# Substitutions in an antibody Fv against a ComEA family protein

The target is a ComEA family DNA-binding protein from Anaerotignum sp.

Target sequence: MGTEITPEGLELRWSEDYKLFLPGTIDKININTADQETLESLPGVGEKLSTAIIKYREENGLFHSVDEIVNVSGIGIKKLNQMKEFIIVE

Starting Fv, numbered sequentially along each chain: VH: QVQLVESGGGVVKPGGSLRVSCVVSGFTFRLYIMHWVRQAPGKGLEWVSSIGVGSGGINYAESVKGRFTISRDNAKNSLYLQMNSLRAEDTAVYYCAREDDIDDGIRLFDPWGQGTLVTVSS VL: QAVVTQPPSVSGAPGQRVIISCTGSGSNMGADDYVHWYQQLPGTAPKLLIYGNSQRASGVPDRFSGSKSGTSASLAITGLQAEDEADYYCQSDGKNGVYVFGGGTKLTVL

All structures and binding effects here are computed, and would need confirming by experiment.

## 1. Heavy-chain Asp101→Glu

For the Asp101→Glu mutant, predicted binding stays about level with the starting design, which remains the template. This CDR-H3 aspartate only grazes target Gly76 and Ile77, and the longer glutamate adds just a brush with Ile75. Heavy-chain Asp104 loses its hydrogen bond to the target Lys78 backbone.

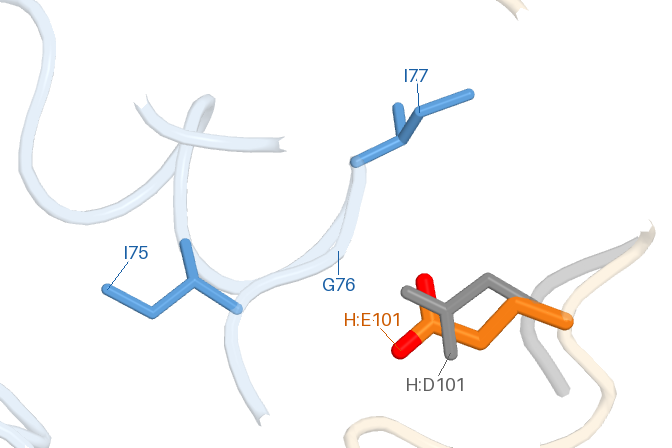
Heavy-chain Asp101→Glu beside Ile75, Gly76 and Ile77, with the old side chain gray, the new one orange and target residues blue. Each close-up shows one of several predicted models, with close polar atoms joined by dashes; the description keeps to bonds found in a majority of the models.

## 2. Heavy-chain Arg30→Phe + Val53→Leu + Gly54→Thr

This mutant seems to hurt predicted binding badly, and cannot be placed reliably on the target. In the template, CDR-H1 Arg30 forms a salt bridge with target Asp67, which phenylalanine cannot do. CDR-H2 Val53 rests against helical Asp67, Glu68 and Val70, with Gly54 skimming Glu68, so added bulk there may crowd the helix.

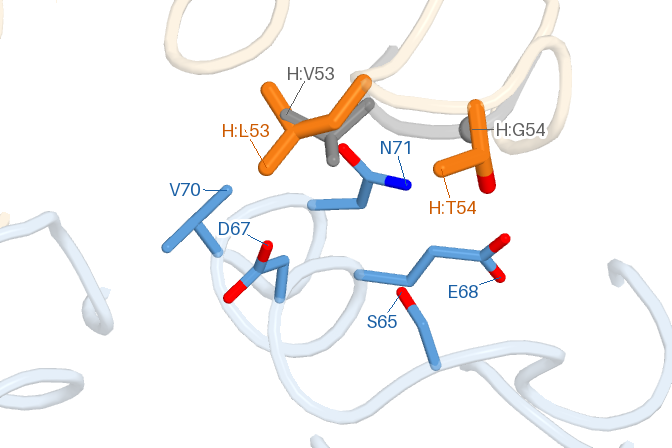
Heavy-chain Val53→Leu + Gly54→Thr laid onto the template pose, near target Asp67, Glu68 and Val70.

## 3. Heavy-chain Ile33→Pro + Gly54→Pro + Asp104→Glu

The computed outlook is strongly negative, with no dependable binding mode. Prolines could distort CDR-H1 and CDR-H2, where the original residues lightly touch the target's Glu68–Asn71 stretch. Glutamate keeps the charge that pairs Asp104 with target Lys79 but changes its reach. Any of these could be responsible.

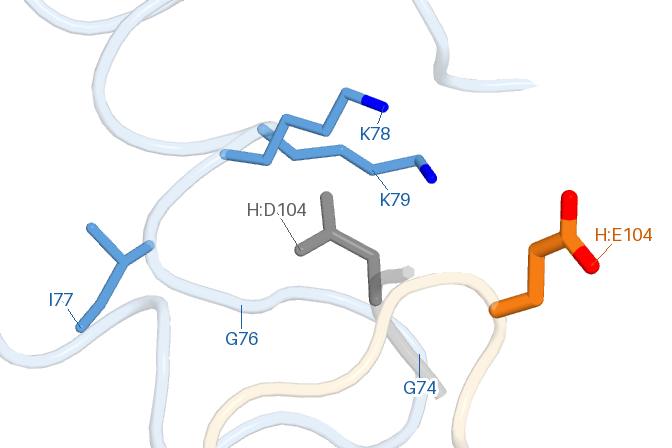
Heavy-chain Asp104→Glu laid onto the template pose, near target Gly76, Lys78 and Lys79.

## 4. Heavy-chain Leu31→Phe + Ile33→Leu + Gly56→Asp

The predicted outcome is a large loss of affinity, and the docking is uncertain. CDR-H1 Leu31 lies against target Asp67, where a ring may fit poorly, while Ile33 only brushes Val70 and Asn71. In CDR-H2, Gly56 skims target Tyr56 and Asn71, and an aspartate might be repelled by nearby Glu68.

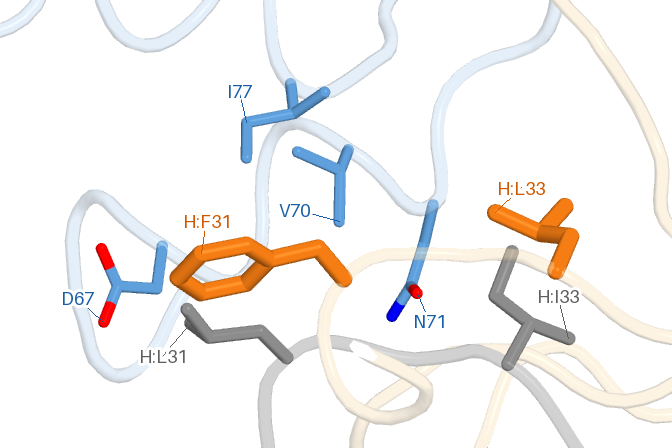
Heavy-chain Leu31→Phe + Ile33→Leu near target Asp67, Val70, Asn71 and Ile77.

## 5. Heavy-chain Leu31→Gln + Gly56→Lys + Ile58→Met

Judged against the template, the modelled effect is a steep reduction in binding, without a trustworthy pose. Glutamine makes the side chain against target Asp67 polar, and CDR-H2 Ile58 has no consistent contact to lose. Lysine could in principle suit target Glu68, but its own effect cannot be separated out.

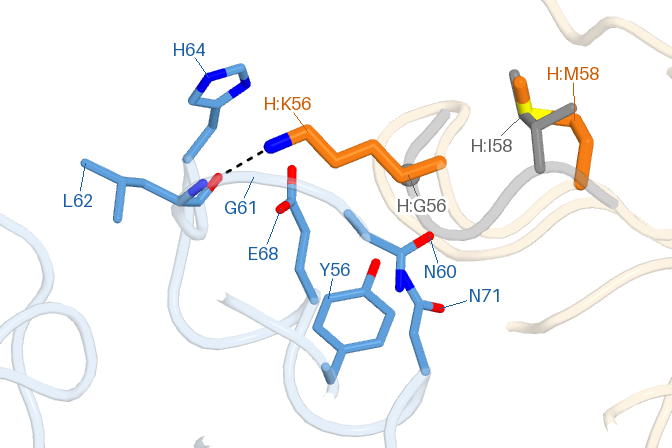
Heavy-chain Gly56→Lys + Ile58→Met near target Tyr56, Asn60, His64 and Glu68.

## 6. Heavy-chain Val53→Leu + Gly54→Gln + Asp101→Ser

For this mutant, predicted binding strength shrinks. Leu53 keeps valine's contacts, including the backbone hydrogen bond to target Asn71. Gln54 settles against Glu68, and Ser101 remains peripheral. The losses are in CDR-H1: Arg30 and Leu31 let go of target Asp67, and Tyr32 of Ile77. Perhaps the bulkier CDR-H2 shifts the neighboring loop off the surface.

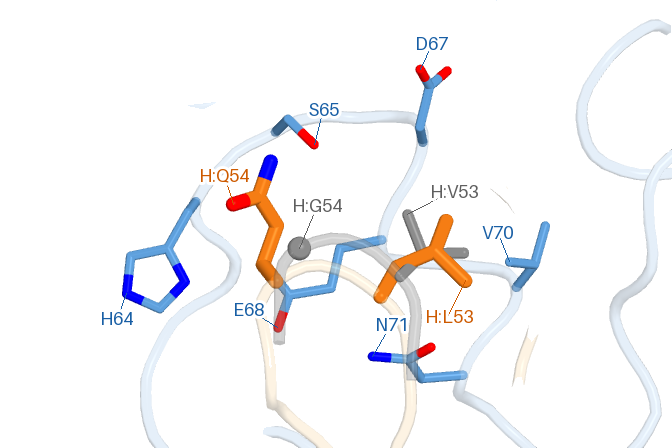
Heavy-chain Val53→Leu + Gly54→Gln beside target Asp67, Glu68, Val70 and Asn71.

## 7. Heavy-chain Gly56→Arg

Gly56→Arg seems to help binding in the model, and becomes the template. Where glycine hardly reached the target, arginine hydrogen-bonds to the backbone of Asn60 and Leu62 and to His64. It also lies along His64 and Glu68, forming a salt bridge with the latter. A long cation with several hydrogen-bond donors appears well matched to this loop and its neighboring acid. In CDR-H3, Asp101 closes on target Gly76, while Asp104 loses its bond to the Lys78 backbone.

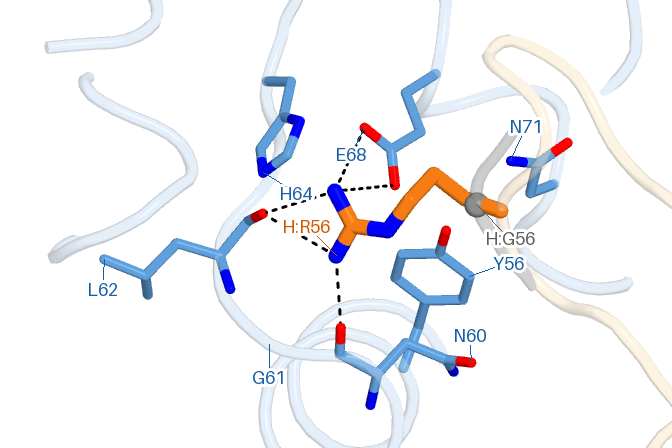
Heavy-chain Gly56→Arg among target Asn60, Leu62, His64 and Glu68.

## 8. Heavy-chain Thr28→Asp + Gly57→Leu + Asp101→Asn

The computed outlook is positive, and all three substitutions enter the template. CDR-H2 Leu57 nestles against target Tyr56 and Asn71, where glycine only skimmed Tyr56 and Asn60. That added packing is a plausible cause, though it is not tested alone. Asn101 keeps the Gly76 contact without the charge, and CDR-H1 position 28 stays clear of the target.

The gain comes despite losing the heavy-chain Arg30 salt bridge, the Arg56 hydrogen bond to target His64, and the bond from light-chain Asn96 to target Lys55.

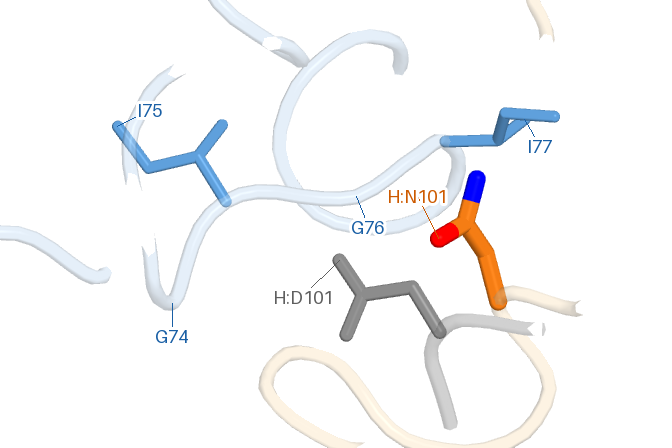
Heavy-chain Asp101→Asn beside target Gly74, Ile75, Gly76 and Ile77.

## 9. Heavy-chain Leu57→Gln + Asp104→Trp + Gly105→Ser

Here the prediction is a large loss of affinity. Gln57 keeps target Tyr56 but trades Asn71 for Asn60. Trp104 still lies against target Lys79 but cannot form aspartate's salt bridge, and Ser105, like glycine, only grazes Gly74. Both the lost charge pair and the more polar residue at 57 are reasonable suspects.

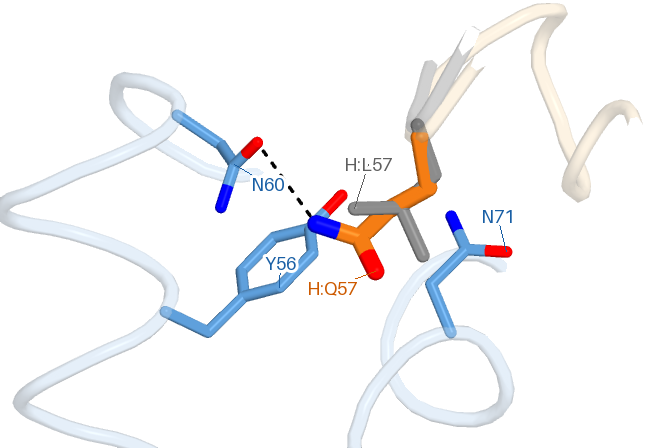
Heavy-chain Leu57→Gln near target Tyr56, Asn60 and Asn71.

## 10. Heavy-chain Arg30→Lys + Tyr32→Phe + Arg56→Tyr

Relative to the template, the modelled effect is weaker binding. Tyr56 in the heavy chain touches target His64 and Glu68 and hydrogen-bonds to His64. However, it gives up arginine's salt bridge and its bonds to the Asn60, Gly61 and Leu62 backbone, probably the main cost. Lys30 drops an already faint Asp67 contact. Phe32 stays on target Ile77, though Leu31 loses touch with that residue.

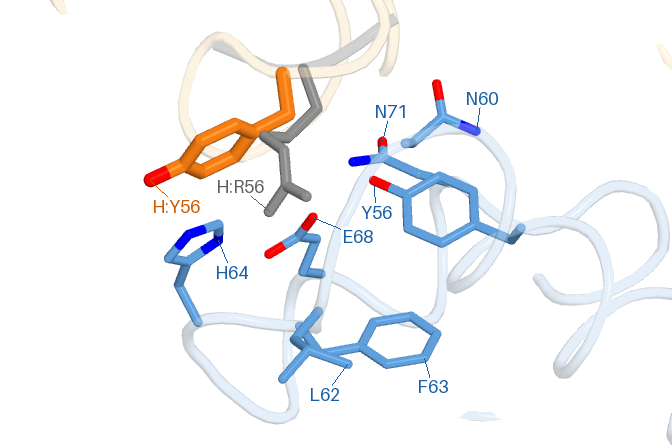
Heavy-chain Arg56→Tyr near target Asn60, Leu62, His64 and Glu68.

## 11. Heavy-chain Leu31→Asp + Val53→Lys + Asp103→Glu

For this mutant, predicted binding falls sharply, and no convincing complex emerges. Template Leu31 spans target Asp67 and Ile77, so aspartate would face both a like charge and a hydrophobic side chain. Lys53 might complement the target's acids but could overfill valine's seat by Val70. CDR-H3 Asp103 has only a glancing contact with Lys78 at stake.

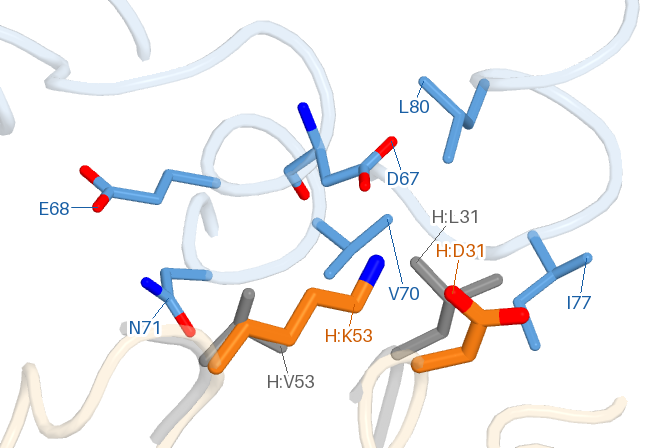
Heavy-chain Val53→Lys + Leu31→Asp laid onto the template pose, near target Asp67, Glu68, Val70 and Ile77.

## 12. Heavy-chain Arg56→Phe

Arg56→Phe seems to hurt predicted binding. The ring rests on target His64 and Glu68, but the backbone hydrogen bonds and salt bridge disappear. This lone substitution suggests that filling the space is not enough, and that arginine's polar tip matters.

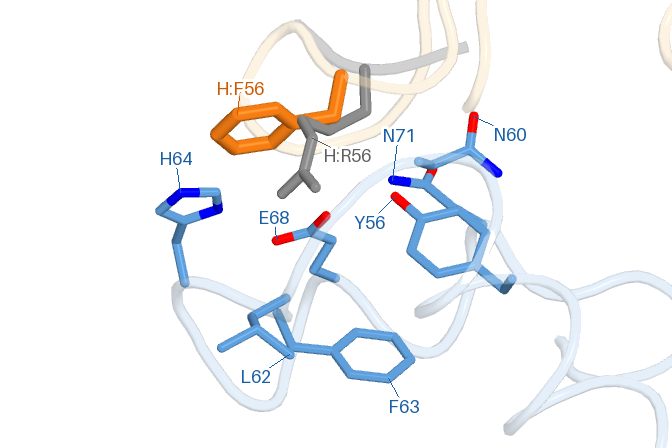
Heavy-chain Arg56→Phe near target Asn60, Leu62, His64 and Glu68.

## 13. Heavy-chain Gly52→Ser + Val53→Ile + Arg56→Gln

The computed outlook is very poor, and the placement is unreliable. Serine and isoleucine add bulk where Gly52 skims target Asn71 and Val53 meets the same helix. Glutamine can donate hydrogen bonds, but lacks arginine's reach and its charge for Glu68. These CDR-H2 effects cannot be disentangled.

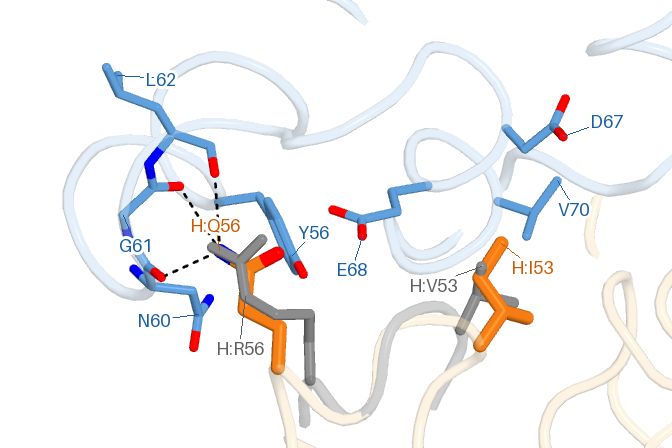
Heavy-chain Arg56→Gln + Val53→Ile near target Asn60, Leu62, Asp67, Glu68 and Val70.

## 14. Heavy-chain Gly54→Asn

The predicted outcome for Gly54→Asn is a loss of affinity. Asparagine turns a slight Glu68 contact into hydrogen bonds with target Ser65 and Glu68, but neighboring Val53 comes away from Asp67. The new bonds apparently fail to pay for disturbing the loop's fit.

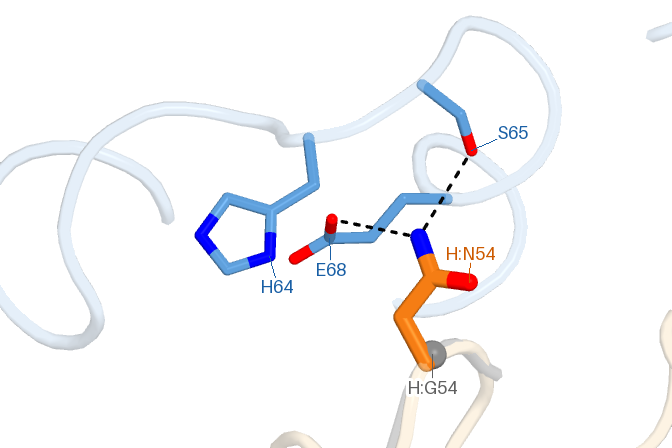
Heavy-chain Gly54→Asn beside target His64, Ser65 and Glu68.

## 15. Heavy-chain Gly54→Arg

Against the template, Gly54→Arg gives a large reduction in modelled binding. Arginine only brushes target His64, Ser65 and Glu68, forming no salt bridge. The contacts do not explain so large a drop. Since every mutant replacing Gly54 fares worse, the loop may need glycine's small size or backbone freedom.

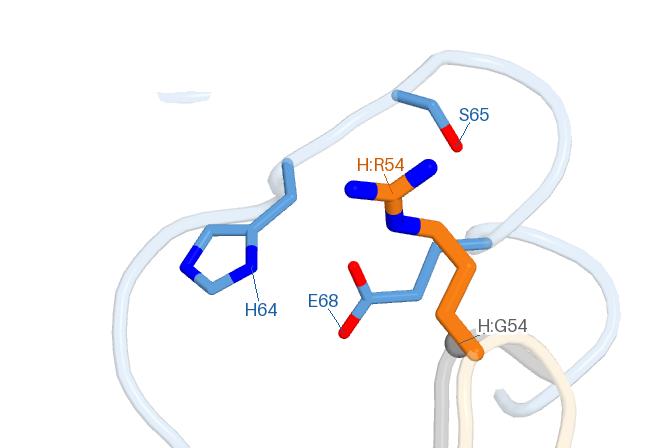
Heavy-chain Gly54→Arg beside target His64, Ser65 and Glu68.

## 16. Heavy-chain Tyr32→Phe

For Tyr32→Phe, predicted binding strength holds about steady, and the template keeps tyrosine. Either ring sits against target Ile77, so the hydroxyl appears dispensable. This also points to the other substitutions as the source of mutant 10's loss.

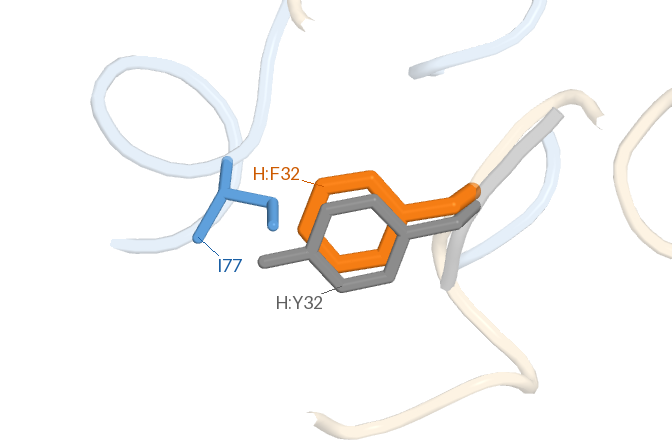
Heavy-chain Tyr32→Phe beside target Ile77.

## 17. Heavy-chain Ile33→Gly + Ile102→Met + Phe109→Trp

This mutant seems to help predicted binding, and becomes the template. The substituted residues hardly meet the target. Gly33 loses a faint Asn71 contact, Met102 brushes Gly74 and Ile75 instead of Lys78, and position 109 stays out of contact.

Elsewhere in CDR-H3, Asn101 swaps its Gly76 contact for a hydrogen bond to the target Val72 backbone, and Arg107 gains one to the Asn71 backbone. The substitutions may let the loop reseat, though none can be credited individually.

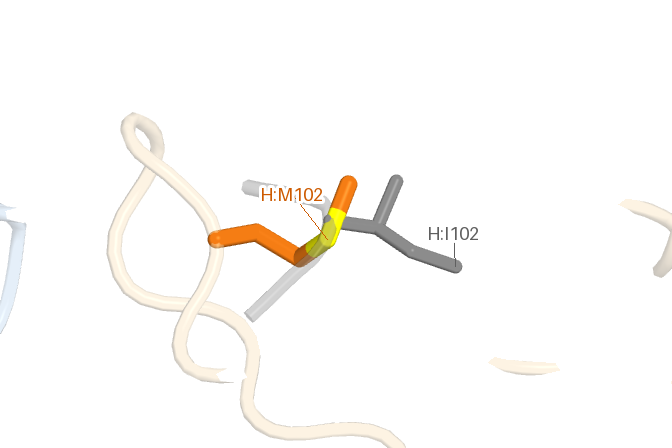
Heavy-chain Ile102→Met, with the previous binder laid onto the new pose and no target residue near enough to draw.

## The final design

Mutant 17 is the best overall, with a confidently modelled interface and predicted binding far better than the starting design's. It carries heavy-chain Thr28→Asp + Ile33→Gly + Gly56→Arg + Gly57→Leu + Asp101→Asn + Ile102→Met + Phe109→Trp.

Final sequence: VH: QVQLVESGGGVVKPGGSLRVSCVVSGFDFRLYGMHWVRQAPGKGLEWVSSIGVGSRLINYAESVKGRFTISRDNAKNSLYLQMNSLRAEDTAVYYCAREDNMDDGIRLWDPWGQGTLVTVSS VL: QAVVTQPPSVSGAPGQRVIISCTGSGSNMGADDYVHWYQQLPGTAPKLLIYGNSQRASGVPDRFSGSKSGTSASLAITGLQAEDEADYYCQSDGKNGVYVFGGGTKLTVL

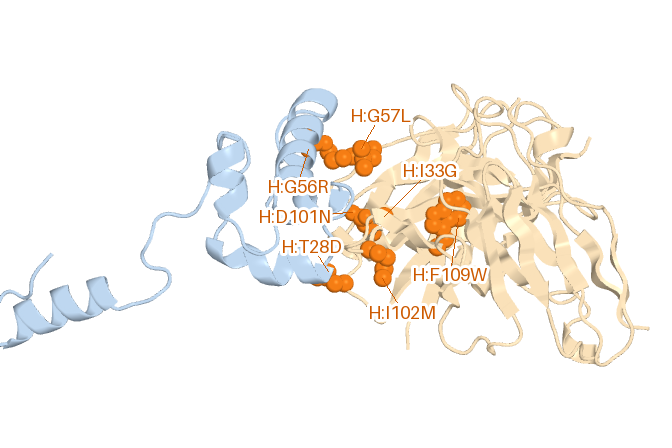
The final complex, with the target pale blue, the binder pale orange and side chains that differ from the start as orange spheres.

## What the predictions favor

The heavy chain carries the interface. The clearest preference is arginine at 56, pairing with target Glu68 and hydrogen-bonding to the Asn60–Leu62 backbone. Around it, the predictions favor nonpolar packing: Leu57 on target Tyr56 and Asn71, a compact Val53 on the Asp67–Val70 helix, Leu31 across Asp67, Ile77 and Leu80, and an aromatic ring at 32 on Ile77.

CDR-H3 supplies polar partners for the target backbone. In the final model, Asn101 bonds to Val70, Val72 and Ile75, Arg107 to Asn71, and Asp103 to Gly76 while resting against Lys79.

The predictions argue against replacing heavy-chain Gly54 or trading Arg56 for an aromatic residue. Enlarging Val53 and replacing Leu31 or Asp104 also look unfavorable, although that evidence comes only from combined substitutions.